Target, a bacterial NIF system FeS cluster assembly NifU C-terminal domain-containing protein: MREKVETVLNKVRPALLADGGNVELVDVEDGVVKVRLTGACGSCPMSTRTLHLGVERVLRQEIPEIKALVAV

Starting antibody Fv: VH: EVKLVESGGGLVQPGGSLSLSCAASGFPFKYFEMTWVRQPPGKALEWLALIRNEDKGETTEYSASVKGRFTISRDNSQSILYLQMNALRAEDSATYYCTRSPFGLGALYYWGQGTTLTVSS VL: DIQMTQSPASLSVSVGETVTITCRATKNIDDDLAWYQQKQGRSPQLLVYAADHLKDGVPSRFSGSGSGTQFSLRINSLQSEDFGNYYCQHLYDPPYTFGGGTKLEIK

Predicted complex (target, then binder):
């Protein structure tokens, strides 16, 4: 699962960066994906809530077996 | 800065055809789903069509009101969204907006200024 | 197709009042609902997405709530710049239909 998640995140990273965010994969364990969400200045134009929701929707579309996305 | 600029509106007779374009800049266009929305004078917003990003195969969805008559398309190399409109009717008279959602979401965050189509005999 | 029933169709209110606009979906749409404001002669602007998330820069006097089939937009302490038209839109399954709109007029 970790490799699939990393592949999806890398594929969509240009779009995510364009909206002022980024994501770092921290861990994948028992269907739970842990990420670190960052903005251009830590809390800049796209809120952490917006980044979380967007990333979660994309990951679930590509990898339906994901149980949860957690921001650390 | 994200910019969306619609053009191609004008006056057309019933049964005619017209192509709208939307020049996009300030973002990597091919990674984003794009949407057309219209608004007849004094009336509500109406969702018309979307075209998905390149990675999703640029698949399309249409409202029932325009399916079969309108075609949404995109040129990712030039960052242009298109709407080909055929068999135009008076009820197609409206301002047409090009829109883009934020990453991973469907809400229409970015809007152009609109281009106006008038269909009259 | 999912239809959105928006009410009221119009309101005439004074500055400083609190208003509530509602939308009802014909089926469950989870929290996949957005609210837009459109001022006279302007393009629409996003206010709220995912039912209750304010777009950056939207004043905190705006709030969205609801889930499933019932949703509300609340404007506390109405300001003169808040007049215009308001629309809800579902984003559950295409076609992503809008509500019929609410015209907010300031006395």
């Amino acid at each position: 699962m970790r490799e699939k998640v990393e592949t999806v995140l890398n594929k969509v990273r240009p779009a995510l960066l364009a909206d002022g965010g980024n994501v770092e994969l921290v861990d994948v364990e028992d269907g739970v994906v842990k990420v670190r969400l960052t903005g251009a200045c830590g809390s800049c134009p796209m809120s952490t809530r917006t980044l979380h929701l967007g990333v979660e929707r994309v990951l679930r579309q590509e990898i339906p077996e994901i149980k949860a996305l957690v921001a650390v | 800065e994200v910019k969306l600029v619609e053009s191609g509106g004008g006056l057309v007779q019933p049964g005619g055809s017209l192509s709208l374009s939307c020049a996009a800049s300030g973002f990597p266009f091919k990674y984003f789903e794009m949407t057309w929305v219209r608004q007849p004078p004094g009336k509500a917003l109406e969702w018309l069509a979307l075209i998905r990003n390149e990675d999703k195969g640029e698949t399309t969805e249409y409202s029932a009101s325009v399916k079969g008559r309108f075609t949404i398309s995109r040129d990712n190399s030039q960052s242009i969204l298109y709407l080909q409109m055929n068999a135009l009717r008076a009820e197609d008279s409206a301002t047409y907006y090009c829109t883009r959602s934020p990453f991973g979401l469907g809400a229409l965050y970015y809007w152009g200024q609109g281009t106006t189509l008038t269909v009259s005999s | 197709d999912i239809q959105m029933t928006q009410s009221p169709a119009s309101l005439s209110v004074s500055v400083g009042e609190t208003v509530t606009i509602t939308c009802r979906a014909t089926k469950n749409i989870d929290d996949d609902l957005a609210w837009y404001q459109q001022k006279q002669g302007r393009s629409p602007q996003l206010l709220v997405y995912a039912a209750d998330h304010l777009k950056d820069g939207v004043p905190s006097r705006f709030s969205g709530s609801g889930s499933g089939t019932q949703f509300s937009l609340r404007i506390n302490s109405l300001q003169s710049e808040d007049f215009g038209n308001y629309y809800c839109q579902h984003l559950y399954d295409p076609p992503y239909t809008f509500g019929g709109g609410t015209k907010l007029e300031i006395k």

The site comprised two helical stretches of the target, K11 to D19 and R49 to E62, and a loop bearing P45 and M46. In the starting design, CDR-H3 contacted both helices, with salt bridges from heavy R100 to target D19 and from light D31 and D32 to target R57.

Antibody residues are marked heavy or light, and unmarked residues belong to the target; numbering is sequential along each chain. All structures and effects were computed, and none was measured experimentally. Each step modified the incumbent, the best design up to that point.

## Step 1

Heavy L105D replaced a CDR-H3 leucine that lay against L53, G54 and R57. For this variant, predicted binding strength fell sharply, and the incumbent stayed. No reliable pose emerged; a carboxylate was probably costly to bury on this largely nonpolar patch.

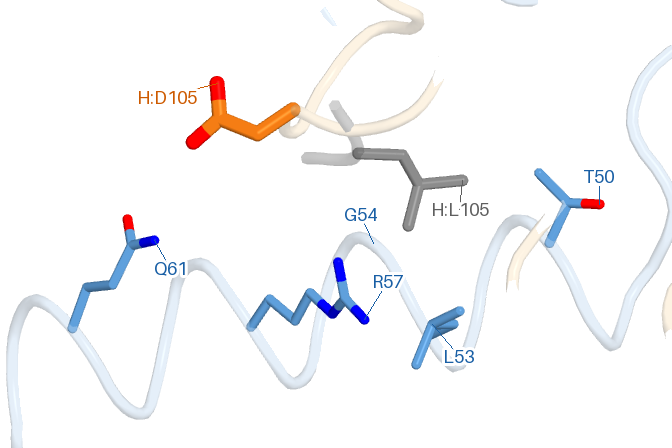
Heavy L105D overlaid on the earlier pose near L53, G54 and R57, with the old side chain gray, the new one orange and target residues blue. These views use one predicted model apiece and draw its polar contacts as dashes; the text counts only contacts that most of the models share.

## Step 2

Heavy R100E reversed the charge of the CDR-H3 residue paired with D19. It appeared to hurt modelled binding severely and was discarded. The antibody could not be placed with confidence, plausibly because two repelling acids had replaced a salt bridge.

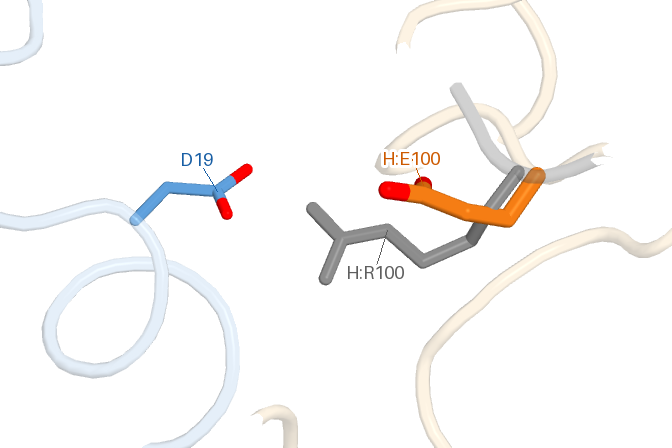
Heavy R100E overlaid on the earlier pose beside D19.

## Step 3

Heavy P102Q exchanged a CDR-H3 proline resting on M46. The substitution left predicted binding about as it was and was not kept. Glutamine only grazed D19 and T50, suggesting that the proline contact was dispensable.

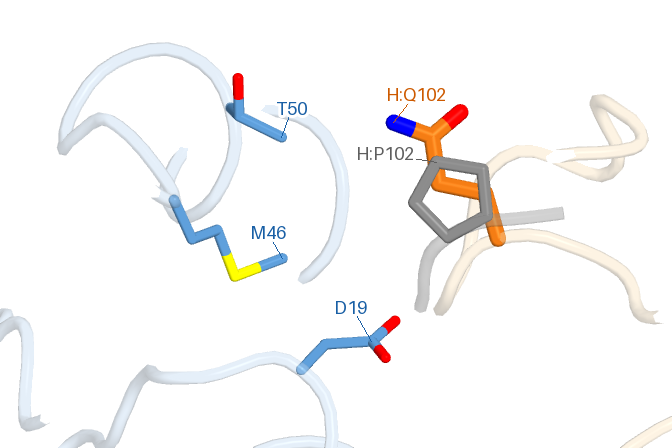
Heavy P102Q with D19, M46 and T50.

## Step 4

Heavy P102I/Y110F changed the same proline and a CDR-H3 tyrosine that brushed D19. Following these substitutions, the antibody was predicted to bind more strongly and became the incumbent. Heavy I102 lightly touched D19, P45, M46 and T50, heavy F110 grazed P45, and heavy Y31 lost its packing against A15. More nonpolar surface near the target loop may have helped, but neither substitution was tested alone.

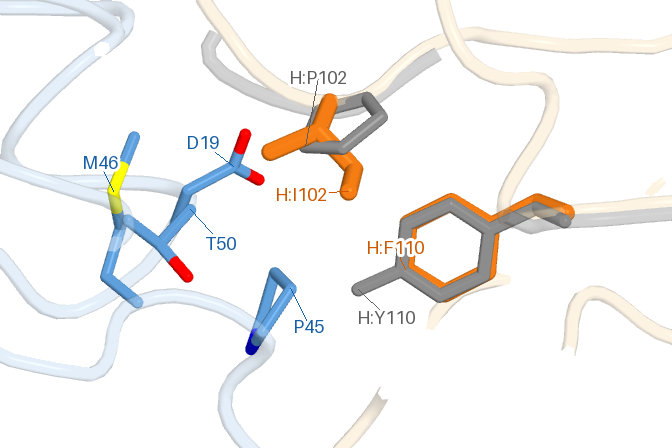
Heavy P102I/Y110F with D19, P45, M46 and T50.

## Step 5

Heavy S101E/F103L altered two CDR-H3 residues. The serine skimmed D19, while the phenylalanine contacted V12, A15, L16, M46, G54, V55 and V58 and made a backbone hydrogen bond to D19. The pair was modelled as affinity-neutral and was not adopted. Heavy E101 found no stable partner, and heavy L103 kept only V12, A15, L16 and V58, so the ring's wider reach seemed unnecessary.

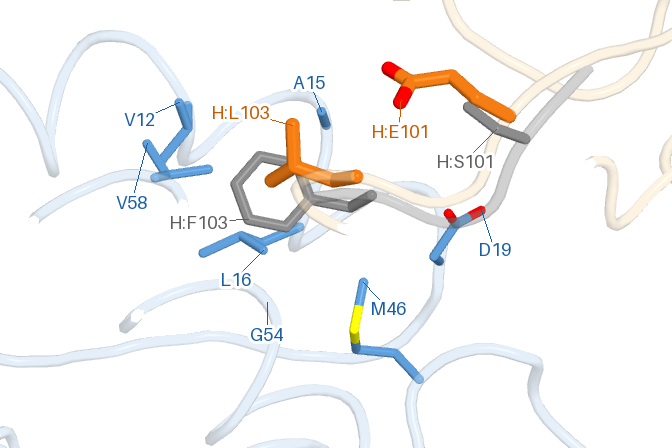
Heavy S101E/F103L with V12, A15, L16, D19 and V58.

## Step 6

Heavy I102S/light D32E changed the isoleucine near the target loop and a CDR-L1 aspartate paired with R57. For this variant, computed binding strength declined, and the incumbent stood. Heavy S102 met M46, light E32 kept the salt bridge, and light Y49 gained contact with L53, but heavy D55 lost a salt bridge to K11. That loss or the smaller, polar serine might have been responsible; the two substitutions were not separated.

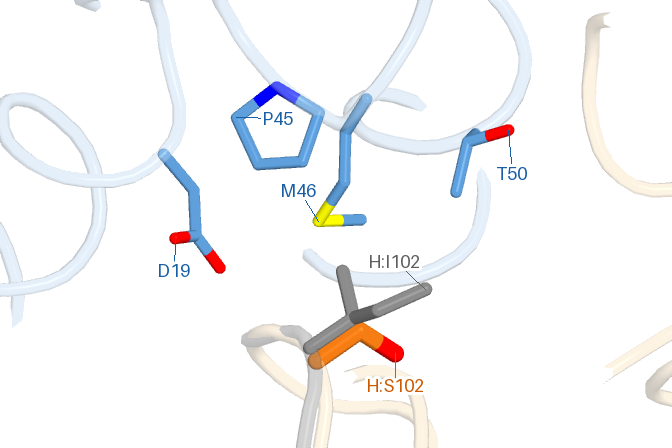
Heavy I102S with D19, P45, M46 and T50.

## Step 7

Heavy G104W enlarged a CDR-H3 glycine that lay just within reach of G54, R57 and V58. It seemed to impair predicted binding and was rejected. Tryptophan settled against V12, G54 and V58, while heavy F103 lost G54 and V55, suggesting that the two rings competed for space.

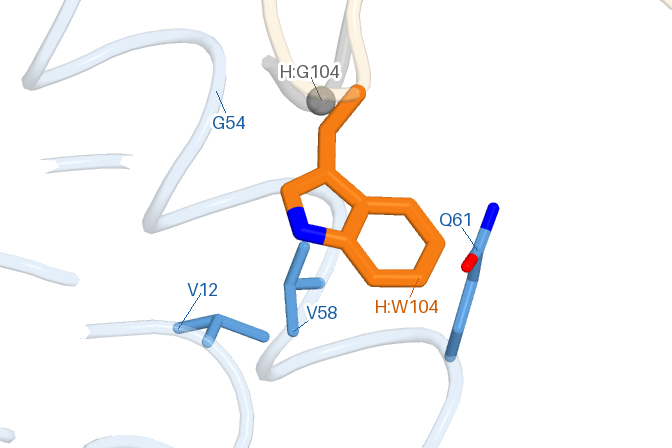
Heavy G104W with V12, G54, V58 and Q61.

## Step 8

Light Y92D replaced a CDR-L3 tyrosine with no persistent target contact. This did little to computed binding, and the incumbent remained. Aspartate also made no lasting contact, consistent with a position outside the interface.

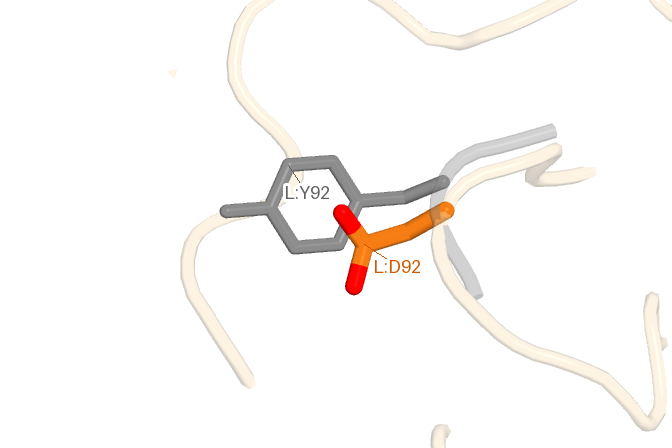
Light Y92D, with no target residue near enough to draw.

## Step 9

Heavy L105G removed the side chain covering L53, G54 and R57. Afterwards, the antibody was expected to bind far more weakly, and leucine was retained. No dependable pose was found. Glycine presumably left the patch uncovered and may have loosened CDR-H3.

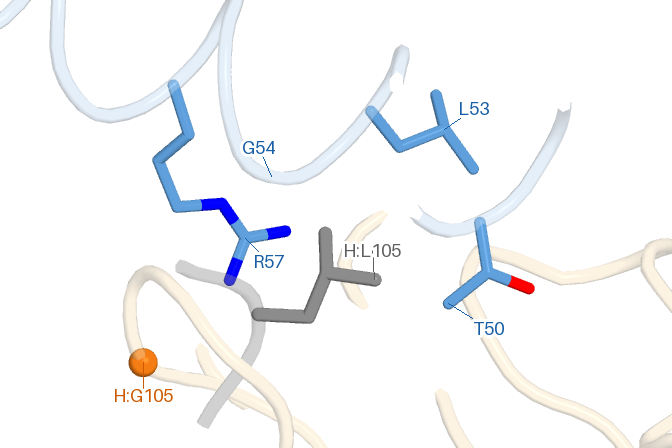
Heavy L105G with T50, L53, G54 and R57.

## Step 10

Heavy L105T/light Y92F changed that leucine again, along with the noncontacting CDR-L3 tyrosine. The prediction was roughly affinity-neutral, and neither was carried forward. Heavy T105 only brushed T50 and R57, light F92 made no stable contact, and heavy D55 lost its salt bridge to K11. The contacts did not explain this tolerance.

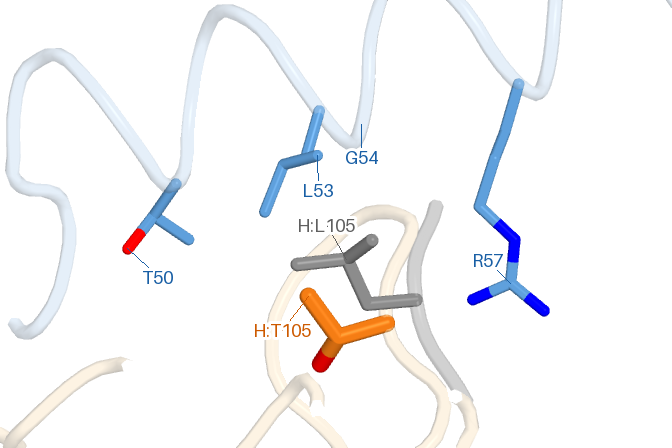
Heavy L105T with T50, L53, G54 and R57.

## Step 11

Light Y49R replaced a framework tyrosine that leaned on T50 and hydrogen-bonded to it. For this variant, predicted binding strength persisted, and the incumbent was unchanged. Arginine reproduced both interactions, which probably accounted for the even result, and heavy I102 gained packing against T50.

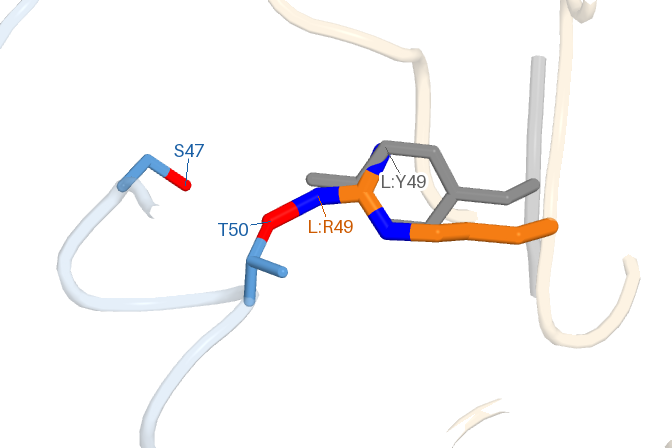
Light Y49R with S47 and T50.

## Step 12

Heavy Y109N exchanged a CDR-H3 tyrosine lying against P45. It appeared to harm modelled binding and was dropped. Asparagine scarcely reached P45 and was likely too short and polar to cover the proline ring.

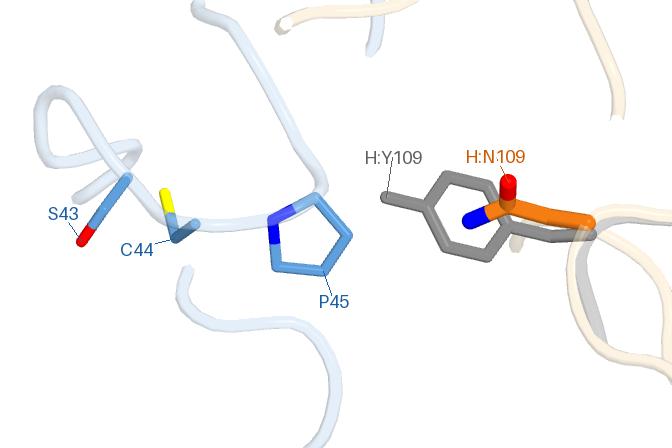
Heavy Y109N with S43, C44 and P45.

## Step 13

Heavy F103A/light D56Q truncated the phenylalanine spanning both helices and neutralized a CDR-L2 aspartate that skimmed C44 and S47. Together they strengthened predicted binding, giving a new incumbent. Heavy A103 fitted against A15, L16 and D19 and kept the backbone hydrogen bond, while light Q56 met G42. Heavy G104 gained a backbone hydrogen bond to R57, which lost its salt bridge with light D32. Alanine may have let CDR-H3 settle closer, although the glutamine could equally have supplied the gain.

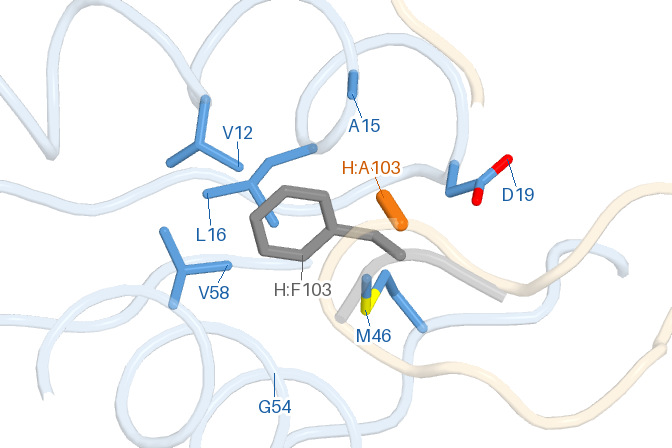
Heavy F103A with A15, L16, D19, G54 and V58.

## Step 14

Light Y49L removed the framework ring and hydroxyl that engaged T50. Following this substitution, the antibody was predicted to bind more tightly and became the incumbent. Leucine made only glancing contact with T50 and L53. Its own contacts did not explain the gain, though a smaller side chain may have eased the approach of neighboring CDR-L2.

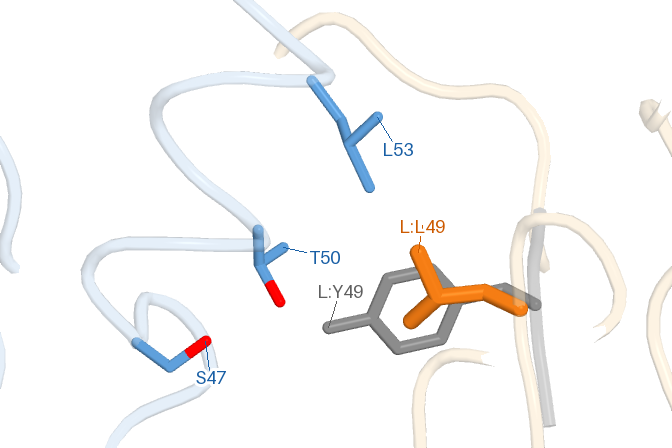
Light Y49L with S47, T50 and L53.

## Step 15

Heavy P28W/Y109L replaced a CDR-H1 proline resting on A18 and the tyrosine over P45. For this variant, expected binding strength decreased, and it was set aside. Heavy W28 contacted P14 instead of A18, whereas heavy L109 still covered P45, making the tryptophan the likelier cause.

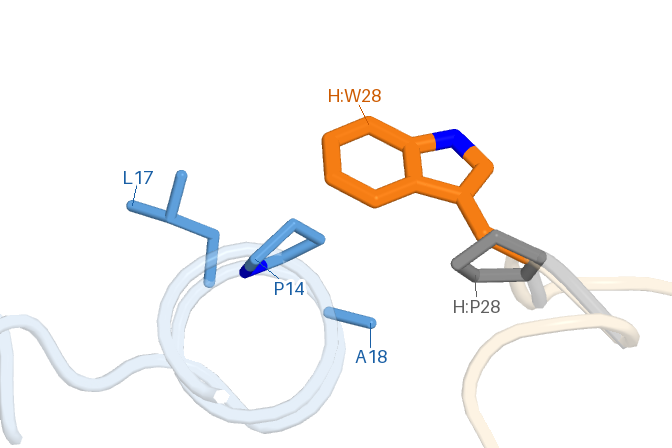
Heavy P28W with P14, L17 and A18.

## Step 16

Heavy Y109L changed the tyrosine over P45 on its own. It seemed not to matter for predicted binding and was not retained. Leucine maintained the contact, although heavy F110 lost its packing against P45. A sizeable aliphatic side chain apparently sufficed, which implicated heavy P28W in the preceding decline.

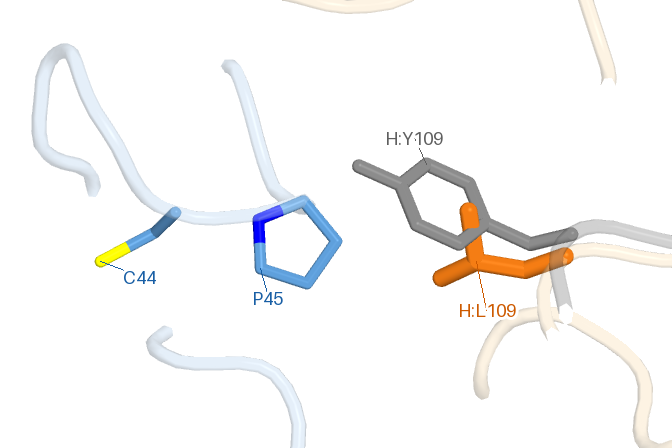
Heavy Y109L with C44 and P45.

## Step 17

Heavy D55E/I102E altered a CDR-H2 aspartate grazing K11 and the isoleucine now seated on M46 and T50. The pair greatly weakened computed binding and was rejected. No trustworthy pose resulted. Placing heavy E102 near nonpolar M46 and acidic D19 was a more plausible cause than the conservative CDR-H2 change, but neither was isolated.

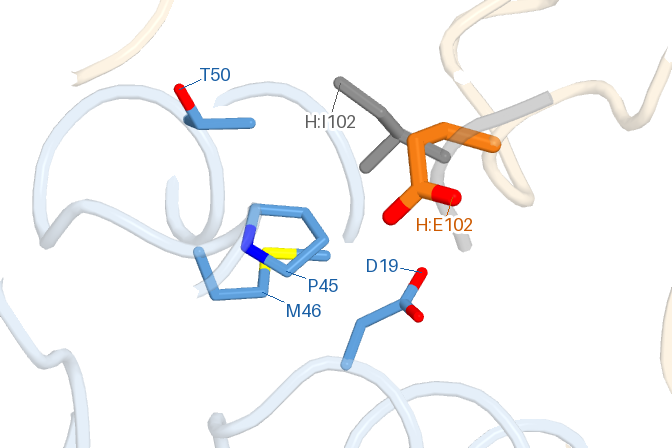
Heavy I102E overlaid on the earlier pose near D19, P45, M46 and T50.

## Step 18

Heavy L105I swapped the leucine on L53, G54 and R57 for its isomer. With this change, the antibody was modelled to bind more weakly, and the incumbent held. Isoleucine contacted T50, L53 and G54 but no longer R57, and heavy A103 lost its packing against D19. The altered shape may have shifted CDR-H3; the threonine tolerated earlier had still brushed R57.

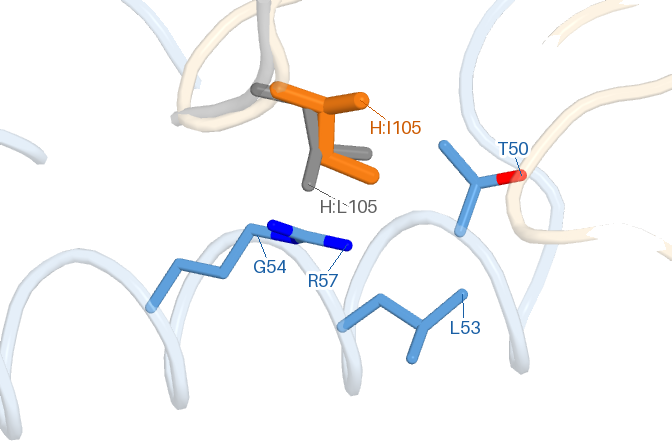
Heavy L105I with T50, L53, G54 and R57.

## Resulting design

The best design overall came from step 14: VH: EVKLVESGGGLVQPGGSLSLSCAASGFPFKYFEMTWVRQPPGKALEWLALIRNEDKGETTEYSASVKGRFTISRDNSQSILYLQMNALRAEDSATYYCTRSIAGLGALYFWGQGTTLTVSS VL: DIQMTQSPASLSVSVGETVTITCRATKNIDDDLAWYQQKQGRSPQLLVLAADHLKQGVPSRFSGSGSGTQFSLRINSLQSEDFGNYYCQHLYDPPYTFGGGTKLEIK

It carried heavy P102I/F103A/Y110F and light Y49L/D56Q. Its predicted binding was far better than that of the starting design, and its interface was modelled with moderate confidence.

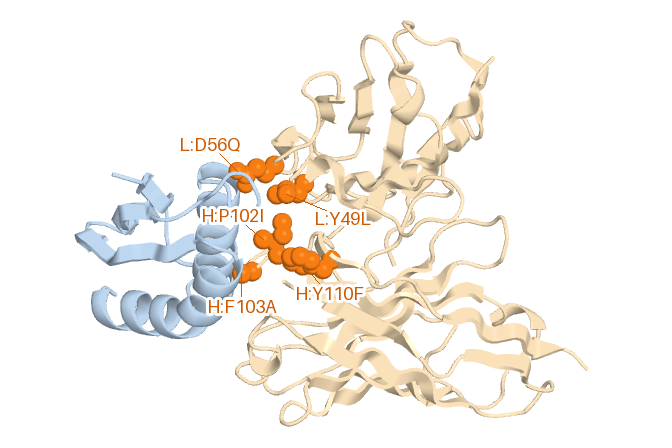
The final complex, with the target pale blue, the antibody pale orange and side chains differing from the start as orange spheres.

The predictions favored an interface carried by CDR-H3, with a positive charge at heavy 100 opposite D19 and leucine at heavy 105 over L53, G54 and R57. Between these, they favored isoleucine at heavy 102 against M46 and T50, then small residues at heavy 103 and 104 whose backbones bonded to D19 and R57. P45 was best covered by sizeable hydrophobic side chains at heavy 109 and 110. On the light chain, leucine was preferred at 49 and glutamine at 56, while light D52 and H53 engaged R49. Of the retained substitutions, only light Y49L was supported in isolation.

The predictions disfavored acids at heavy 100, 105 and probably 102, glycine or isoleucine at heavy 105, a short polar residue at heavy 109, and tryptophan at heavy 104 and probably 28.